The target is an Ssb-like OB fold domain-containing protein, a single-stranded DNA binding protein from unclassified Candidatus Bathyarchaeota.

Target sequence: MKKVSLKAEVLEIAKPMLVFTRFGNYATVTNALIADKTGQIKLCLWNEQIDSISIGDTIQIENASISTFRGERQLRIGKKGILHSVESMIAN

Starting nanobody, numbered sequentially along the chain: QVQLVESGGGLVQAGGSLRLSCAASGSISRFLLVGWYRQAPGKQRELVAAIIKDTIKDYADSVKGRFTLSRDNAKNTVYLQMNSLKPEDTAVYYCNVMRSRQYWGQGTQVTVSS

Nothing was measured in the lab; every structure and outcome here is a computed prediction.

## Round 1: positions 52, 57 and 101

The nanobody received leucine in place of both Ile52 and Lys57 in CDR2, and serine in place of Arg101 in CDR3. Ile52 had rested on target Tyr26, Lys57 had no lasting contact, and Arg101 had formed a salt bridge with target Asp51.

Predicted affinity held level, so the starting design remained the parent, the best so far and the base for further edits. Leu52 reached target Leu18 as well as Tyr26, Leu57 found no partner, and Ser101 hydrogen-bonded to Asp51, suggesting that the salt bridge was replaceable.

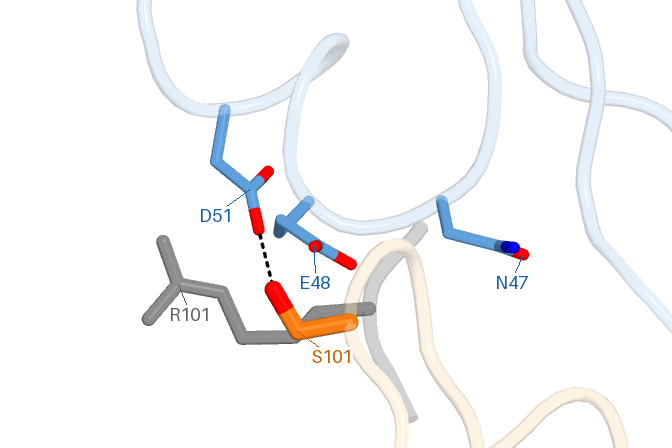
Serine in place of Arg101 near target Asn47, Glu48 and Asp51, with the old side chain gray, the new one orange and target residues blue. Only one of the repeated predictions is pictured each time, with dashes for its possible hydrogen bonds; some don't hold up in repeat predictions, and the text doesn't count them.

## Round 2: positions 32, 100 and 101

Isoleucine went in place of Leu32 in CDR1, glycine in place of Ser100 and threonine in place of Arg101. Leu32 had touched target Leu18, Ser100 had lain against target Pro16 and hydrogen-bonded to Thr28 and Asp51, and Arg101 had paired with Asp51.

Predicted affinity rose, and this became the parent. Ile32 spanned target Leu18 and Thr28, Gly100 made only glancing contacts, and Thr101 leaned on target Glu48 while bonding to Asp51 through backbone and side chain. Binder Arg99 gained a backbone bond to Thr28. Smaller residues may have let CDR3 settle better, though no single edit could be credited.

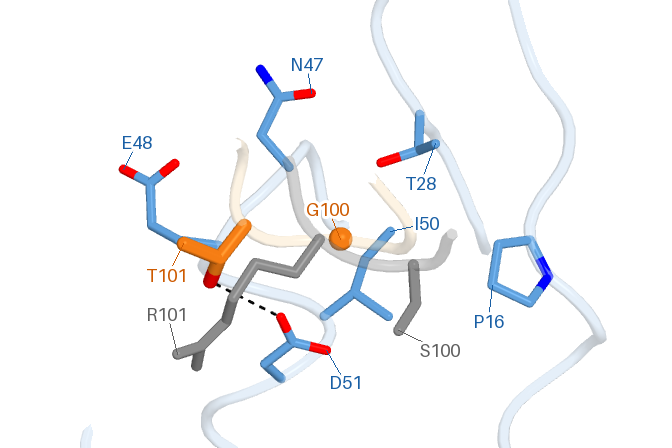
Glycine in place of Ser100 and threonine in place of Arg101, near target Thr28, Glu48 and Asp51.

## Round 3: position 33

Arginine was tried in place of Leu33, a CDR1 residue lying on target Leu18 and Tyr26.

Predicted affinity hardly moved, and the parent stayed. The nanobody shifted, leaving Arg33 without a steady partner and costing Ile32 its contacts. New bonds from binder Ser29 and Asp54 to target Lys15 may have compensated.

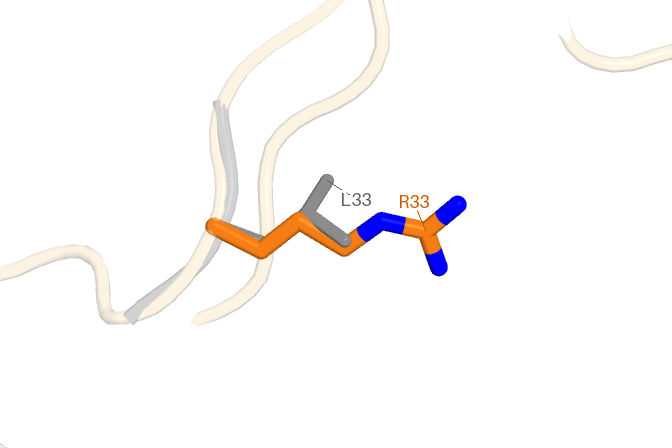
Arginine in place of Leu33, with the old binder laid onto the new pose and no target residue close enough to draw.

## Round 4: positions 53, 58 and 98

This variant had tyrosine in place of Lys53, phenylalanine in place of Asp58 and leucine in place of Met98. In CDR2, Lys53 had no stable contact and Asp58 had hydrogen-bonded to target Tyr26; in CDR3, Met98 had covered target Tyr26, Ala27 and Thr28.

Predicted affinity fell sharply, and the edits were dropped. No reliable complex emerged. Phenylalanine could not supply the aspartate's hydrogen bond, but either other edit might also have been responsible.

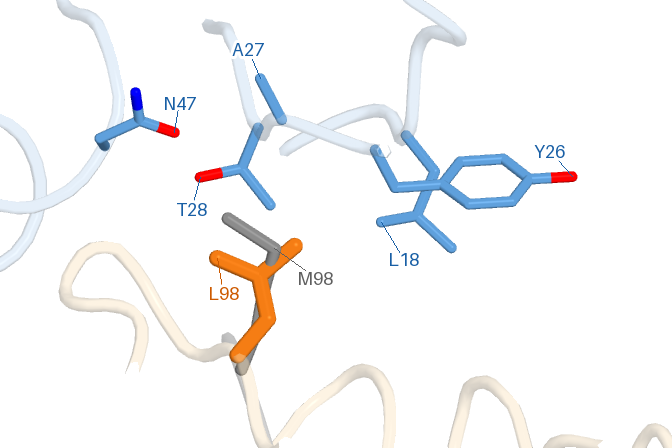
Leucine in place of Met98 beside target Tyr26, Ala27 and Thr28.

## Round 5: positions 33, 52 and 100

Alanine was put in place of both Leu33 and Gly100, and leucine in place of Ile52. Leu33 and Ile52 had shared target Leu18 and Tyr26, while Gly100 had grazed Thr28 and the region around Asp51.

A steep fall in predicted affinity left the parent unchanged. The binding mode was uncertain. Since Leu52 had been tolerated in round 1, lost packing at 33 or crowding at 100 seemed likelier causes.

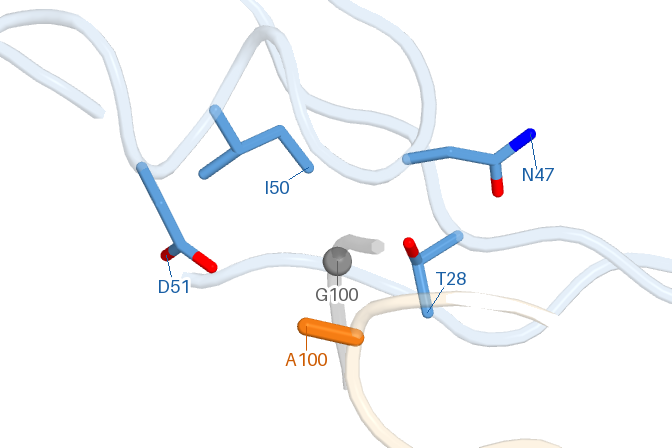
Alanine in place of Gly100 near target Thr28, Asn47, Ile50 and Asp51.

## Round 6: position 32

The only edit was threonine in place of Ile32, which had contacted target Leu18 and Thr28.

Predicted affinity fell a long way, and isoleucine was kept. The variant could not be placed reliably. Threonine is branched like isoleucine but smaller and polar, probably a poor match for the greasy Leu18.

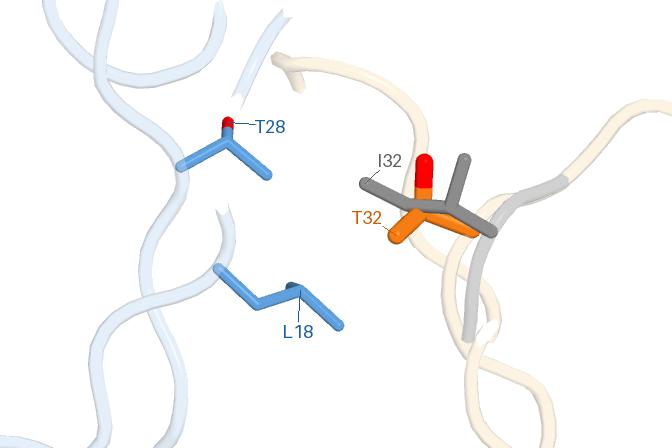
Threonine in place of Ile32, laid onto the parent's pose beside target Leu18 and Thr28.

## Round 7: positions 33, 98 and 102

Glutamine went in place of Leu33, isoleucine in place of Met98 and glycine in place of Gln102 in CDR3. All three original residues had met target Tyr26, Gln102 only lightly; Leu33 had also touched Leu18, and Met98 Ala27 and Thr28.

The set was discarded after a large fall in predicted affinity. With no trustworthy pose, I could only suspect that too much had changed around Tyr26.

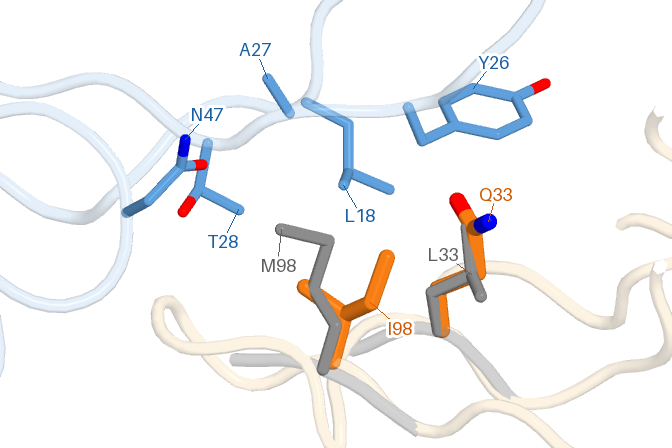
Isoleucine in place of Met98 and glutamine in place of Leu33, near target Leu18, Tyr26 and Thr28.

## Round 8: positions 33, 98 and 100

Glutamate was introduced in place of both Leu33 and Gly100, with isoleucine in place of Met98. Leu33 had sat on target Leu18 and Tyr26, Met98 along Tyr26 to Thr28, and Gly100 loosely near Glu48 and Asp51.

Predicted affinity fell, so the parent stood. The nanobody docked differently, with Ile98 on target Met17 and Val19, Glu33 brushing Arg22 and Glu100 brushing Met17. The original site, partly hydrophobic and partly acidic, may have disfavored the added negative charges.

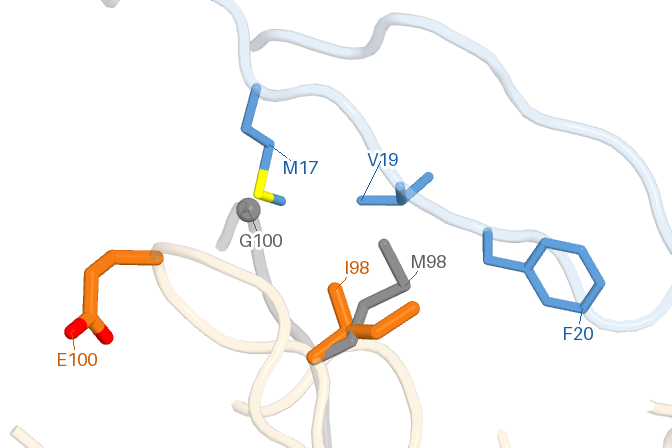
Isoleucine in place of Met98 and glutamate in place of Gly100 near target Met17, Val19 and Phe20, with the old binder laid onto the new pose.

## Round 9: position 99

Leucine was tested in place of Arg99, the CDR3 residue that lay against target Pro16 and bonded through its backbone to Thr28.

Predicted affinity fell, and arginine stayed. No dependable pose was found. Leucine has the same backbone groups, so perhaps its shorter side chain covered Pro16 less well.

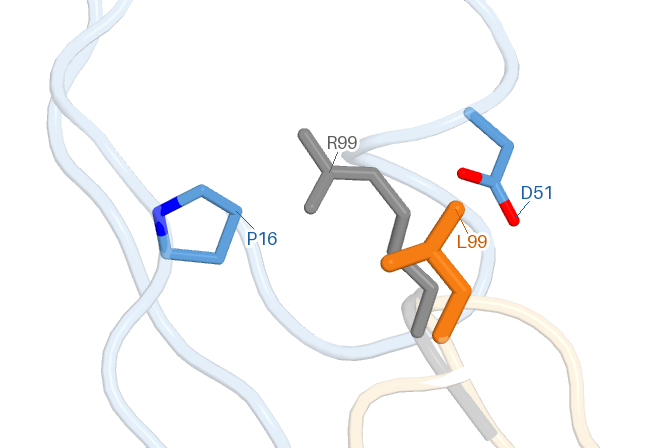
Leucine in place of Arg99 near target Pro16 and Asp51.

## Round 10: position 98

Tyrosine went in place of Met98, which had stretched over target Tyr26, Ala27 and Thr28.

Predicted affinity fell heavily, and the edit was rejected. The complex was no longer well defined, plausibly because a rigid ring could not fit against this strand where flexible methionine had.

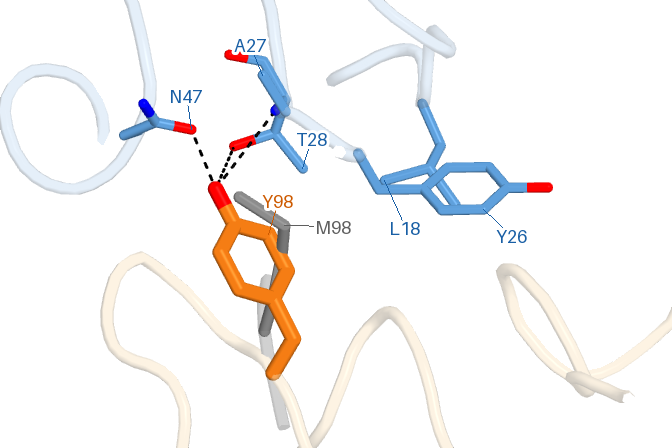
Tyrosine in place of Met98 beside target Tyr26, Ala27 and Thr28.

## Round 11: position 52

Valine was placed at 52 in place of isoleucine, whose partners had been target Leu18 and Tyr26.

Predicted affinity was essentially unchanged, as the parent remained. Val52 kept both contacts, so the extra carbon appeared dispensable.

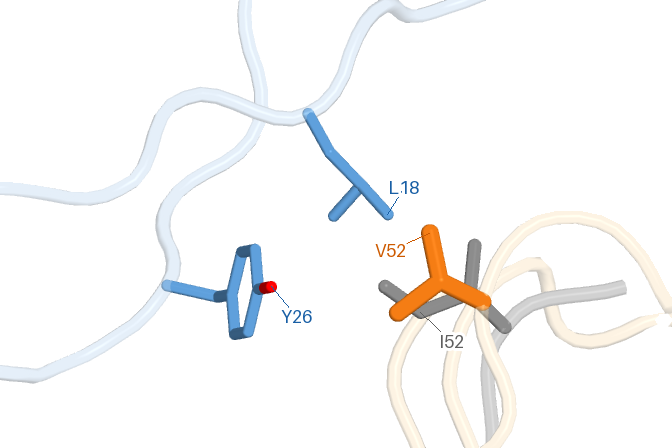
Valine in place of Ile52 beside target Leu18 and Tyr26.

## Round 12: positions 33, 52 and 58

This round combined serine in place of Leu33, methionine in place of Ile52 and glycine in place of Asp58. The first two had pressed on target Leu18 and Tyr26, and Asp58 had hydrogen-bonded to Tyr26.

There was a large fall in predicted affinity, and none was retained. No convincing pose remained. Tyr26 presumably lost both hydrophobic cover and a polar partner, though the effects could not be separated.

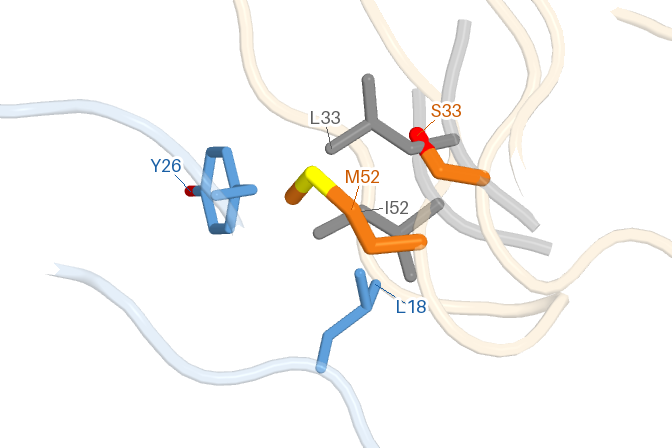
Methionine in place of Ile52 and serine in place of Leu33, beside target Leu18 and Tyr26.

## Round 13: position 53

Aspartate went in place of Lys53, which had held no steady contact with the target.

Predicted affinity rose, giving a new parent. Asp53 formed a salt bridge with target Lys15, so reversing the charge probably turned a mild repulsion into an attraction.

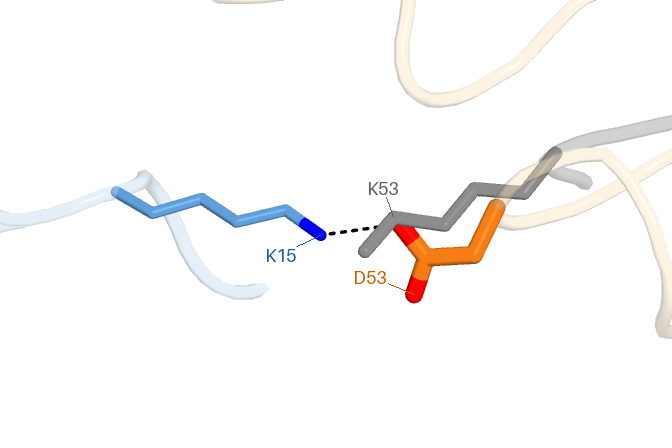
Aspartate in place of Lys53 near target Lys15.

## Round 14: position 98

Alanine was tried in place of Met98, which still lay across target Tyr26, Ala27 and Thr28.

The edit raised predicted affinity and was carried forward. Ala98 only skimmed Thr28, but binder Ile32 reached target Met17, Gln102 bonded to the backbone of Tyr26, and Gly100 took over the backbone bond to Thr28 from Arg99. Removing bulk probably let CDR3 sit better against the strand, consistent with tyrosine's poor showing here.

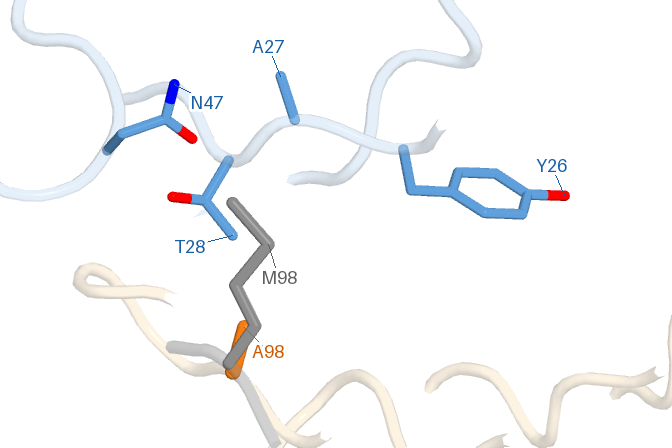
Alanine in place of Met98 near target Tyr26, Ala27 and Thr28.

## Round 15: positions 33, 52 and 54

The edits were phenylalanine in place of Leu33, leucine in place of Ile52 and glutamine in place of Asp54. Leu33 and Ile52 had contacted target Leu18 and Tyr26; Asp54, in CDR2, had no regular partner.

Predicted affinity rose, and all three entered the parent. Phe33 and Leu52 kept the same partners and Gln54 found none, while binder Ile32 gained contact with target Thr28 and framework Leu47 lost target Phe20. The larger ring may have filled the hydrophobic patch better, but its contribution was not isolated.

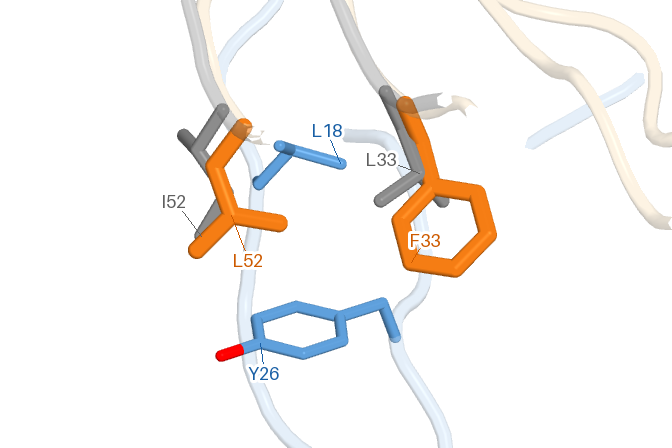
Phenylalanine in place of Leu33 and leucine in place of Ile52, against target Leu18 and Tyr26.

## Round 16: position 32

Alanine went in place of Ile32, which by now touched target Pro16, Met17, Leu18 and Thr28.

Predicted affinity fell, and the parent was kept. Ala32 reached only Leu18, and binder Gln102 lost its bond to target Asn47, although Leu47 regained Phe20. As with threonine, the side chain was probably too small for this patch.

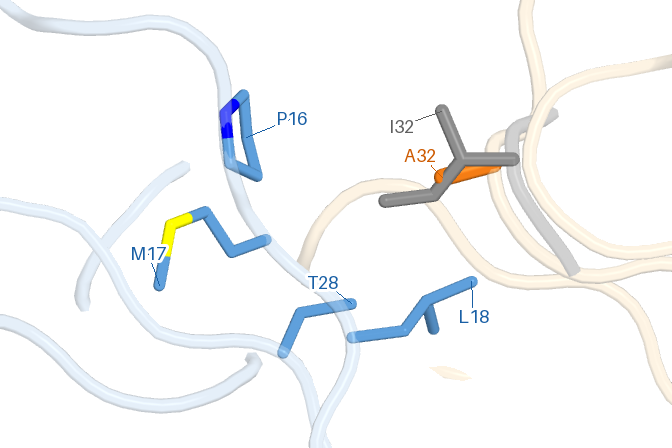
Alanine in place of Ile32 near target Pro16, Met17, Leu18 and Thr28.

## Round 17: position 99

Tryptophan was put in place of Arg99, which had rested on target Pro16.

Predicted affinity stayed about the same, and the edit was not adopted. Trp99 also lay on Pro16, suggesting that reach mattered here more than charge.

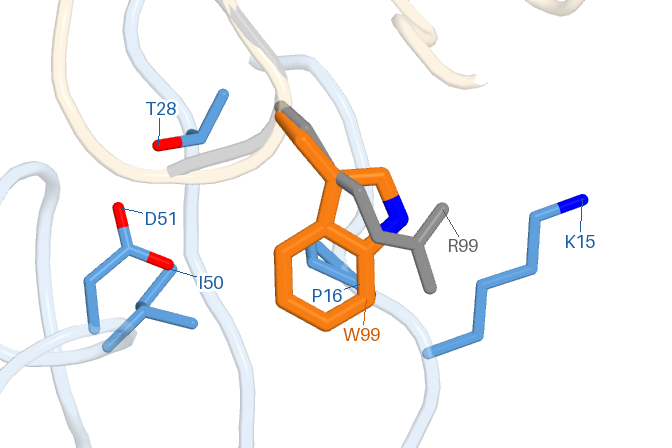
Tryptophan in place of Arg99 near target Lys15, Pro16 and Asp51.

## What the target wants

The best design came from round 15, with a confidently modelled interface and predicted affinity far above the start.

Final sequence: QVQLVESGGGLVQAGGSLRLSCAASGSISRFIFVGWYRQAPGKQRELVAAILDQTIKDYADSVKGRFTLSRDNAKNTVYLQMNSLKPEDTAVYYCNVARGTQYWGQGTQVTVSS

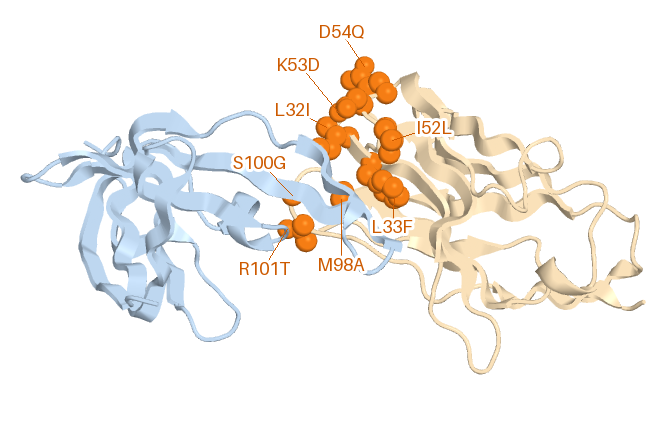
The final complex, with the target pale blue, the binder pale orange and side chains that differ from the start as orange spheres.

The predictions favored hydrophobic cover for target Leu18 and Tyr26: isoleucine at binder position 32, phenylalanine or leucine at 33, and an aliphatic residue at 52. Framework Leu47 added packing on Tyr26, while Tyr37 and Asp58 hydrogen-bonded to it. Aspartate was preferred to lysine at 53, although its salt bridge to target Lys15 was not among the final design's steady contacts.

In CDR3, they favored alanine at 98 and a long or large side chain at 99 over target Pro16. The best design also used the Gly100 backbone to bond to target Thr28, and neutral polar residues at 101 and 102 to bond to target Asp51, Asn47 and the Tyr26 backbone.

They argued against small or polar residues at 32, tyrosine at 98 and leucine at 99. Small, neutral polar or acidic residues at 33, branched ones at 98, removal of Asp58 and side chains larger than glycine at 100 also looked risky, but those variants each carried several edits.